Substitutions in an antibody against a HIRAN domain-containing protein

The target is a HIRAN domain-containing protein from unclassified Candidatus Arthromitus: MHDIYTAIIQTGFNKSKRILNLGEEVILLKEPENNYDSEAISCVVPSVGKIGYVINNFRTLPIGCFSAGRIYDMFKVGIFAETKFIVNNISILKLNLESRNILNDIYKSSFSNLF

The starting antibody Fv, numbered sequentially along each chain: VH: QVQLVESGGGVVQPGRSLRLSCAASGFTFKAYSEHWVRQTTGKGLEWVAIINNIIDKEYYADSVKGRLTISRDNSKNTLYLQMNSLRVEDTALYYCARIEISSKSKNNDIEIWGQGTMVTVSS VL: DIQMTQSPSTLSASVGDRVTITCRASQSVEDFLAWYQQKPGKAPNLLIYKASSLQSGVPSRFSGSGSGTEFTLTISSLQPDDFATYYCQQRDNGYTFGQGTRVEIK

Structure prediction before any mutation:
């Protein structure tokens, strides 16, 4: 199994304002300080900001997609993904596994302890 | 045409303040991370600070922490470095630079540098 | 944290020479290493990223190798335009530069 698909749900979805297009690259970024889900993974588009979260609910997860919990250990801090399919506020993304180390220094500093 | 232009350098006494500016043009400013790097003949290139566009966080080198502050104004496409409590060792040519953090930047890091603005801290 | 040490600090060479510059990290940076060229009065210019990948527009006489803690920049046949100072930079944990290597005309 080489291709990993996951799905995000947009927060604050507005049907009249599309902010994500097919083929667009997004960033999936861990939120270890999230009070609602210790496996929370946000979706970030650099020109926009945070747009939603990776689905971590078996009942809402599209068939063939990995949940946040299943991809959590595939990267340390963040990973890139490509938008493959969009239905309203849900988008299906293909993980770019070769990018799993690009964002490792995003939080690092002499005094950072986030990871 | 992608361009970064620094300004605000000058000669100041120790303990004083300066604010450096970096005007950006030719690209979507908020889509990139920006940083300040300084250069002296003794130490060469030294990273100073970064403002990360993905997590909207600033990081600083230990030598400047607490004294220098990086910031940006996306409406003006301008990066700033507020320099307080300046020391003689802060004397350097200060560059602003842009880093793209994307799956493509990992393979071909796109580095755009300004020409620098000189800061001299002396009595 | 991660210290980057270049050698030599200065190198005298003639046009046509093969030039080799090394960069050592105090701990593994995997392949998150870049090489820069800087000419007097100019901003640095990226040559090599991810240890061995050539930046677009950079002549093929430049090559990079290494991983972990030891890295090498090679210029296979030095040209007049290559007399400059070269810096390595790690990007695994922070953005630390080496102290630089000045390549001079002999």
């Amino acid at each position: 199994m080489h291709d990993i698909y996951t799905a995000i749900i947009q927060t604050g979805f507005n049907k009249s304002k599309r902010i994500l297009n097919l083929g667009e690259e997004v960033i999936l970024l861990k939120e270890p300080e999230n009070n609602y889900d210790s496996e929370a993974i946000s979706c970030v588009v650099p020109s926009v900001g945070k747009i939603g979260y990776v689905i971590n609910n078996f009942r809402t997860l599209p068939i063939g997609c990995f949940s946040a919990g299943r991809i959590y250990d595939m990267f340390k801090v963040g990973i890139f993904a490509e938008t493959k399919f969009i239905v309203n506020n849900i988008s299906i993304l293909k993980l770019n596994l070769e990018s799993r180390n690009i964002l490792n220094d995003i939080y690092k500093s002499s005094f950072s302890n986030l990871f | 045409q992608v361009q970064l232009v620094e300004s605000g350098g000058g000669v100041v006494q120790p303990g004083r303040s300066l604010r450096l500016s970096c005007a950006a043009s030719g690209f979507t400013f908020k889509a990139y991370s920006e940083h300040w790097v300084r250069q002296t003949t003794g130490k060469g290139l030294e990273w100073v600070a970064i403002i990360n566009n993905i997590i909207d966080k600033e990081y600083y080198a230990d030598s400047v922490k607490g004294r220098l502050t990086i910031s940006r104004d996306n409406s003006k496409n301008t990066l700033y470095l507020q320099m307080n409590s300046l020391r003689v060792e802060d004397t350097a040519l200060y560059y602003c630079a842009r880093i793209e953090i994307s799956s493509k930047s990992k393979n071909n890091d796109i580095e755009i540098w300004g020409q620098g603005t000189m800061v001299t801290v002396s009595s | 944290d991660i210290q980057m040490t270049q050698s030599p600090s200065t190198l005298s060479a003639s046009v046509g020479d093969r030039v080799t510059i090394t960069c050592r990290a105090s701990q593994s940076v995997e392949d998150f290493l870049a090489w820069y060229q800087q000419k007097p009065g100019k901003a640095p210019n990226l040559l090599i990223y991810k240890a061995s990948s050539l930046q677009s527009g950079v002549p093929s006489r430049f090559s990079g190798s290494g991983s972990g803690t030891e890295f090498t920049l090679t210029i296979s046949s030095l040209q007049p335009d290559d007399f400059a100072t070269y810096y390595c930079q790690q990007r695994d944990n922070g953005y630390t530069f080496g102290q630089g290597t000045r390549v001079e005309i002999k």

All structures and outcomes here are computed predictions, and none has been measured.

Heavy-chain Ser103, in CDR-H3, hydrogen-bonds to the target's Glu25 and rests against Phe80, while light-chain Phe32, in CDR-L1, grazes the target's Asn101. Does changing heavy-chain serine 103 to phenylalanine and light-chain phenylalanine 32 to serine damage binding?

Prediction: It does; binding suffers badly, and the starting design remains the current lead. The variant cannot be placed reliably on the target. Phenylalanine has no hydroxyl to offer Glu25 and needs much more room than serine, but losing the light-chain ring may matter too.

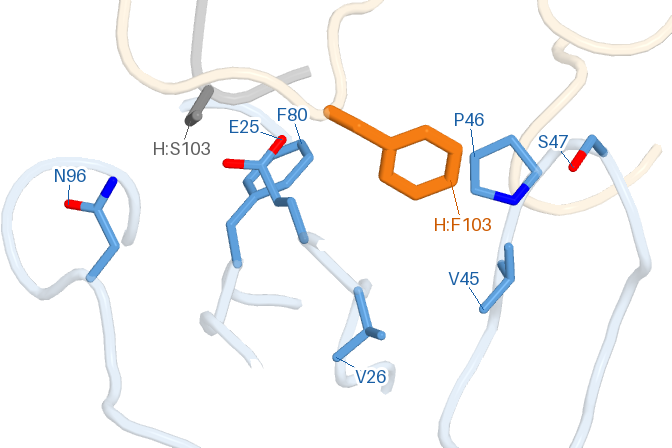
Heavy-chain serine 103 to phenylalanine, laid onto the earlier pose near target Glu25 and Phe80, with the old side chain gray, the new one orange and target residues blue. These views use one predicted model apiece and draw its polar contacts as dashes; the text counts only contacts that most of the models share.

Heavy-chain Tyr59, in CDR-H2, lies along target residues Ile106 to Ser109 and hydrogen-bonds to the backbone of Ile106 and Tyr107. Heavy-chain Ser102, in CDR-H3, brushes the target's Phe80 and Ile102. How does affinity change with tyrosine 59 to phenylalanine and serine 102 to glycine?

Prediction: Affinity falls steeply, and no dependable pose emerges. Phenylalanine keeps the ring but lacks the hydroxyl that presumably grips the target backbone, while glycine may loosen CDR-H3. Either could account for the drop.

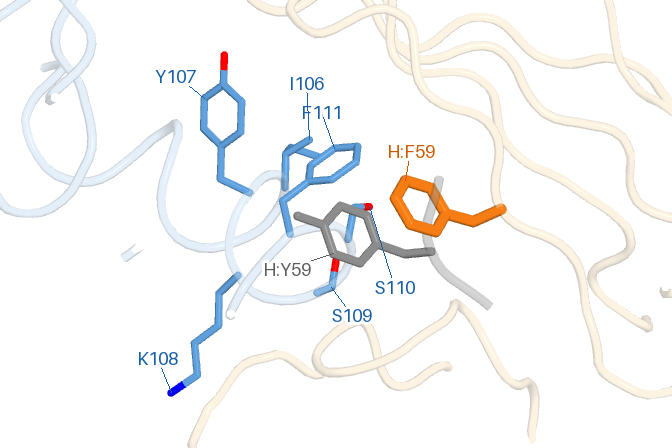
Heavy-chain tyrosine 59 to phenylalanine beside the target stretch from Ile106 to Phe111.

Heavy-chain Lys106, in CDR-H3, leans on Ile102 in a target helix. Does the antibody bind better with lysine 106 to phenylalanine?

Prediction: No, far worse, and its position on the target becomes uncertain. A hydrophobic neighbor does not always call for a hydrophobic replacement. Lysine can pack with its flexible carbon chain while keeping its charged tip in water, a combination that a rigid ring probably cannot reproduce.

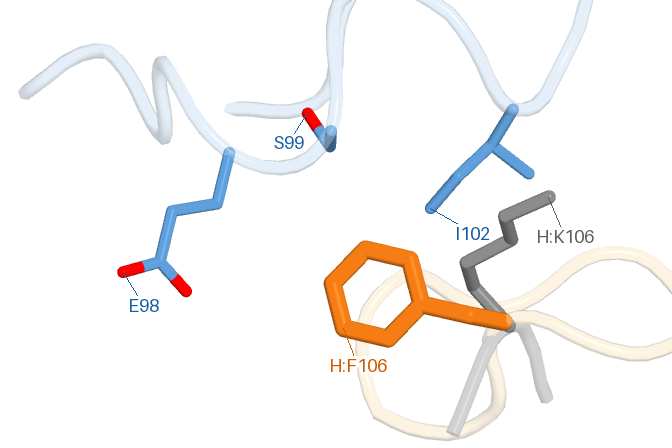
Heavy-chain lysine 106 to phenylalanine near target Glu98, Ser99 and Ile102.

Heavy-chain Ala31, in CDR-H1, lightly touches the target's Pro46 and Ser47, and heavy-chain Ile101, in CDR-H3, skims Phe80, Ile102 and Leu103. What is the net effect of alanine 31 to glutamine with isoleucine 101 to glutamate?

Prediction: A net loss in binding, without a trustworthy pose. Glutamate would bring a charge to three nonpolar target side chains, which is usually costly, although the larger glutamine could share the blame.

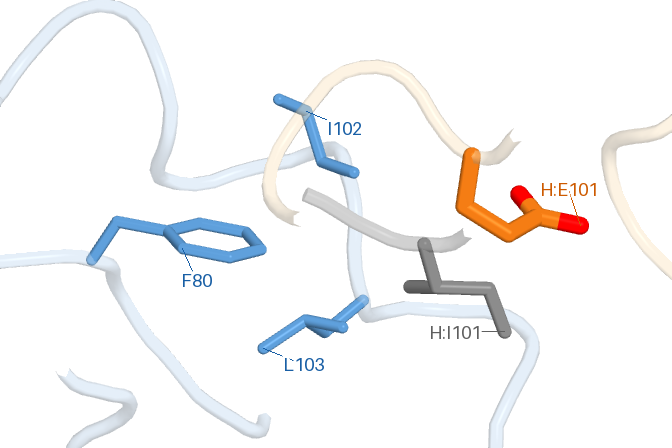
Heavy-chain isoleucine 101 to glutamate, laid onto the earlier pose near target Phe80, Ile102 and Leu103.

Heavy-chain Ile54, in CDR-H2, nestles against the target's Ile27 and Ile106. Light-chain Gly94, in CDR-L3, just reaches the target's Asp105. Do heavy-chain isoleucine 54 to leucine and light-chain glycine 94 to serine make the association less stable?

Prediction: Yes, it becomes less stable, and the arrangement of the complex is unclear. Leucine is as hydrophobic as isoleucine but branches at a different carbon, so it may fit this patch less well. Serine may also restrict a backbone turn that glycine allows.

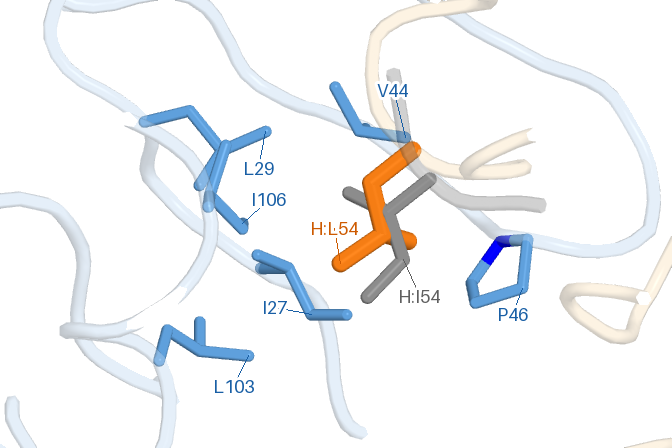
Heavy-chain isoleucine 54 to leucine among target Ile27, Leu29, Val44 and Ile106.

The current lead, still the starting design, has heavy-chain Lys106 against the target's Ile102 and light-chain Asn93, in CDR-L3, against the target's Lys108. Does a variant with heavy-chain lysine 106 to leucine and light-chain asparagine 93 to tyrosine bind more strongly?

Prediction: No, it appears to bind much more weakly and finds no convincing pose. Leucine, like phenylalanine, removes the charge at position 106, but the bulky tyrosine arrives with it, so their effects cannot be separated.

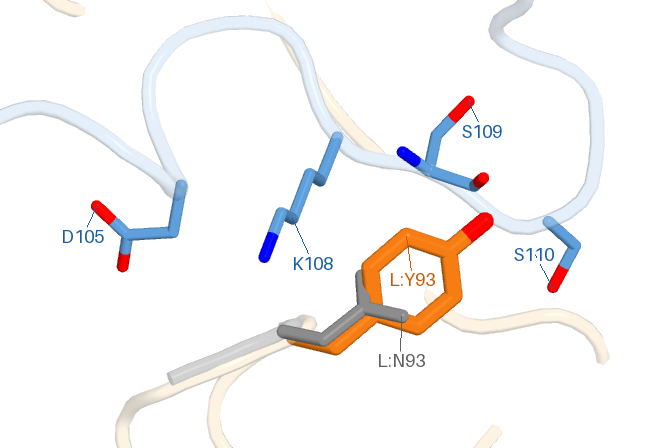
Light-chain asparagine 93 to tyrosine, laid onto the earlier pose near target Asp105, Lys108 and Ser109.

Light-chain Arg91, in CDR-L3, makes only glancing contact with the target's Asp105. Does arginine 91 to histidine harm binding?

Prediction: It does; binding suffers, and the new contacts cannot be read with confidence. Histidine is shorter and mostly neutral, so it may give up an attraction to the aspartate that works even without close packing.

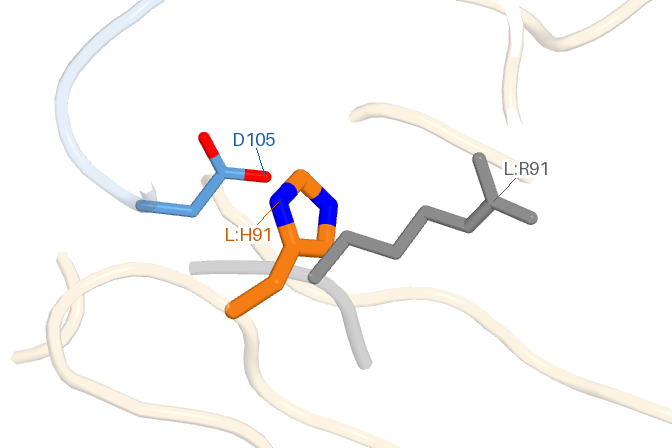
Light-chain arginine 91 to histidine near target Asp105.

Consider again heavy-chain Lys106 and its contact with the target's Ile102. What happens to affinity with lysine 106 to tyrosine?

Prediction: Affinity falls, though less than with phenylalanine, and the pose is again unresolved. The hydroxyl may restore a little of the lost polarity. All three replacements are uncharged and less flexible than lysine, which suggests that its charge or its pliability matters here.

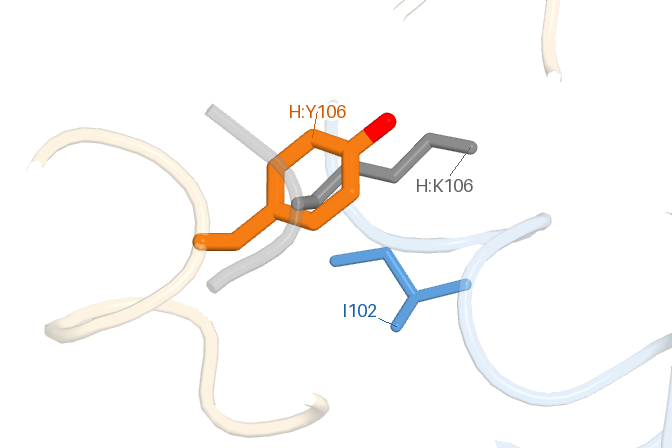
Heavy-chain lysine 106 to tyrosine beside target Ile102.

Heavy-chain Ile55, in CDR-H2, sits against the target's Ile106 and Tyr107, and heavy-chain Ile101 lies at the edge of Phe80, Ile102 and Leu103. Is binding better with isoleucine 55 to glutamine and isoleucine 101 to valine?

Prediction: No, far worse, with no settled placement on the target. Glutamine puts a polar amide against a largely nonpolar surface, and valine shortens an already marginal contact. Both plausibly weaken hydrophobic packing, in unknown shares.

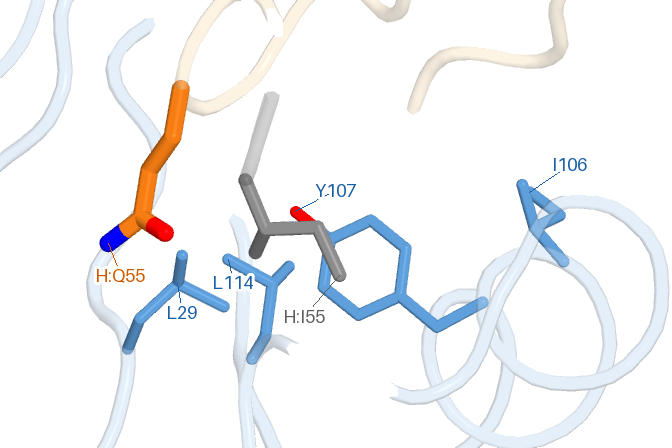
Heavy-chain isoleucine 55 to glutamine near target Leu29, Ile106 and Tyr107.

Heavy-chain Ser33, in CDR-H1, has no consistent contact with the target. What is the net effect of serine 33 to threonine?

Prediction: A net gain in binding, and this variant becomes the current lead. Thr33 makes no consistent contact either, but the antibody shifts on the target, and light-chain Asp92 forms a salt bridge with the target's Lys108. The added methyl group may act indirectly, by adjusting how the loops sit; local contacts do not explain the gain.

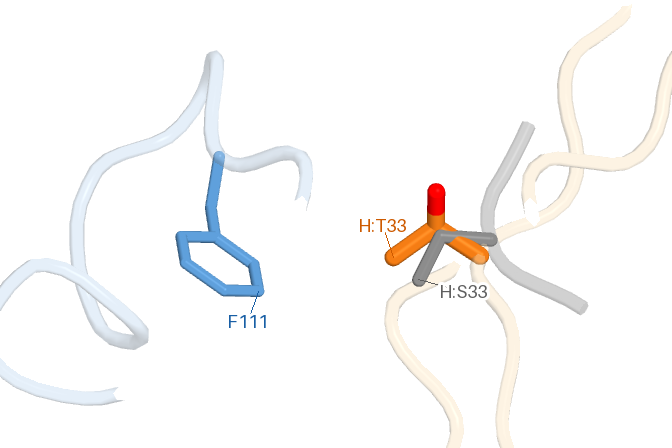
Heavy-chain serine 33 to threonine, with target Phe111.

In the Thr33 lead, heavy-chain Lys30 only brushes the target's Pro46 and Ser47, and its CDR-H1 neighbor Tyr32 has no lasting target contact. Do lysine 30 to serine and tyrosine 32 to histidine destabilize the association?

Prediction: No, it becomes more stable, and both substitutions join Thr33 in the current lead. Ser30 makes no lasting contact, but His32 now packs against the target's Pro46 and Phe80, and heavy-chain Ser103 gains a backbone hydrogen bond with the target's Asn96. The smaller ring may settle where tyrosine could not, though removing the lysine could also contribute.

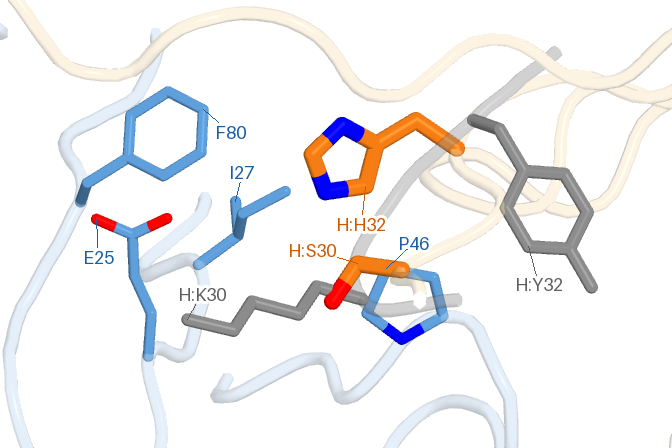
Heavy-chain tyrosine 32 to histidine and lysine 30 to serine, with target Glu25, Ile27, Pro46 and Phe80.

In this new lead, light-chain Asp92, in CDR-L3, only grazes the target's Lys108 and Ser110. Does the aspartate 92 to tyrosine variant bind more strongly?

Prediction: No, it appears to bind more weakly and is set aside. Tyr92 hardly reaches Lys108. On the heavy chain, Ser30, His32 and Ile101 pick up contacts with the target's Pro46, Ile106 and Ile102, respectively, but His32 leaves Pro46 and Ser103 loses its bond to Asn96. That exchange, together with the missing negative charge near Lys108, probably outweighs the added packing.

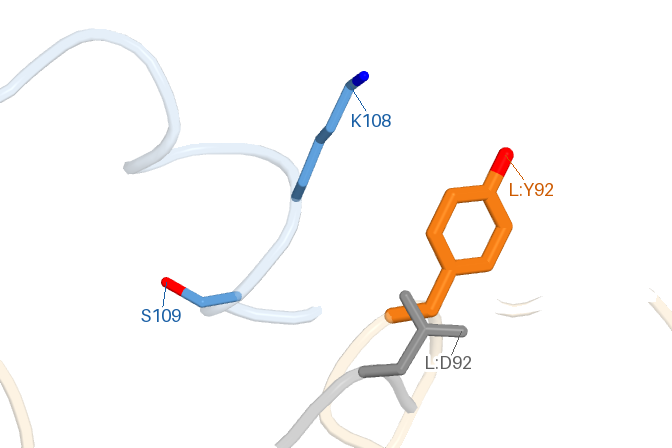
Light-chain aspartate 92 to tyrosine near target Lys108 and Ser109.

Heavy-chain Asn52, in CDR-H2, now makes faint contact with the target's Ile106 and Phe111, as light-chain Asp92 does with Lys108 and Ser110. Does combining heavy-chain asparagine 52 to tyrosine with light-chain aspartate 92 to threonine impair binding?

Prediction: It does; binding suffers despite several new contacts. Tyr52 packs against the target's Tyr107 and Ser110 and hydrogen-bonds to Ser109, while Thr92 meets Lys108. The pose shifts, bringing heavy-chain Phe29 to the target's Ser47, heavy-chain Asn108 to Ile106, and light-chain Arg91 into a hydrogen bond with the Asp105 backbone. However, heavy-chain His32 and Asn53 lose Pro46, and heavy-chain Ile54 loses Ile106. The displaced contacts seem to be worth more than the new ones, and losing the Asp92 charge may again play a part.

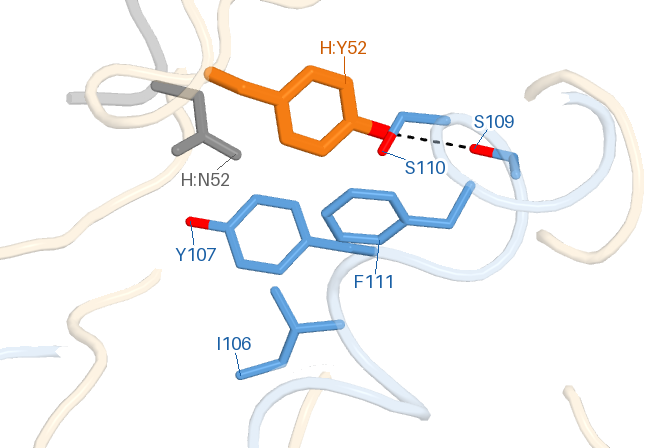
Heavy-chain asparagine 52 to tyrosine near target Tyr107, Ser109 and Ser110.

The current lead retains heavy-chain Asn52 and its light touch on the target's Ile106 and Phe111. How does affinity respond to asparagine 52 to serine alone?

Prediction: Affinity falls sharply. Ser52 has no regular target contact, yet so small a loss hardly explains so large a drop. Since the variants with a larger and a smaller residue both fare worse, asparagine may help hold CDR-H2 in shape.

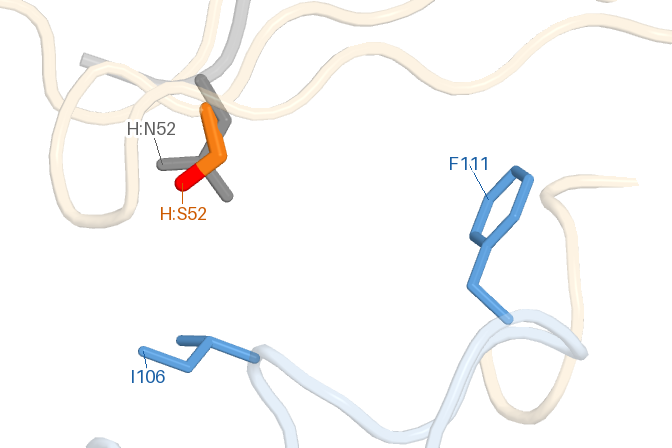
Heavy-chain asparagine 52 to serine near target Ile106 and Phe111.

Heavy-chain His32 rests on the target's Pro46 and Phe80, and heavy-chain Lys104, in CDR-H3, skims the target's Ile102. Does the antibody bind better with histidine 32 to tyrosine and lysine 104 to phenylalanine?

Prediction: No, far worse, and no credible pose remains. Restoring tyrosine probably forfeits the histidine's packing, but earlier leads docked with Tyr32, so replacing the CDR-H3 lysine with a ring may well add to the damage.

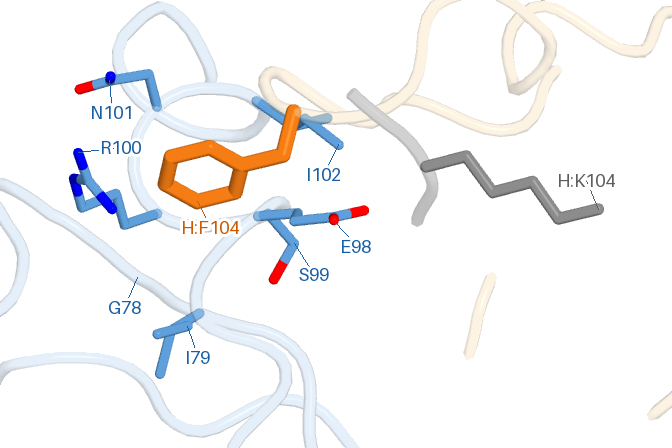
Heavy-chain lysine 104 to phenylalanine, laid onto the earlier pose near target Glu98, Asn101 and Ile102.

The best design overall carries three heavy-chain substitutions, all in CDR-H1: lysine 30 to serine, tyrosine 32 to histidine and serine 33 to threonine. It is predicted to bind far better than the starting design, with moderate confidence in the modelled interface.

Its sequence is: VH: QVQLVESGGGVVQPGRSLRLSCAASGFTFSAHTEHWVRQTTGKGLEWVAIINNIIDKEYYADSVKGRLTISRDNSKNTLYLQMNSLRVEDTALYYCARIEISSKSKNNDIEIWGQGTMVTVSS VL: DIQMTQSPSTLSASVGDRVTITCRASQSVEDFLAWYQQKPGKAPNLLIYKASSLQSGVPSRFSGSGSGTEFTLTISSLQPDDFATYYCQQRDNGYTFGQGTRVEIK

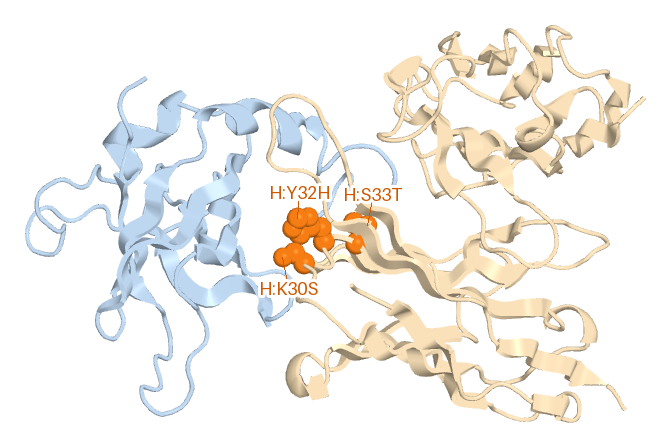
The final complex, with the target pale blue, the antibody pale orange and the side chains that differ from the start as orange spheres.

Against this target, the predictions favor close nonpolar packing bordered by polar contacts. On the heavy chain, that means isoleucines at 54 and 55 against the target's Ile27, Ile106 and Tyr107, Ile101 against Leu103, and Tyr59 against Ser110 and Phe111. The target's Pro46 and Phe80 suit a compact ring such as heavy-chain His32, accompanied by Ser30 and Thr33, with Asn53 also resting on Pro46. Small, polar heavy-chain Ser103 bonds to the target's Glu25 and Asn96, and heavy-chain framework Asn74 bonds to the backbone of Ser47 and Val48.

On the light chain, the modelled interface favors complementary charges: Glu30 pairs with the target's Lys108 and Lys50 with Asp105, while Phe32 packs against both target residues and Tyr95 against Ser110. Heavy-chain Glu100 sits near the like-charged target Glu25, a possible weakness that no variant tests.

The predictions argue for keeping heavy-chain Asn52 and Lys106 and light-chain Arg91 and Asp92, even where their contacts look minor. They discourage large rings in CDR-H3, polar replacements for the interface isoleucines, and new contacts that come at the price of the packing on the target's Pro46 and Ile106, although several of these lessons rest on paired substitutions.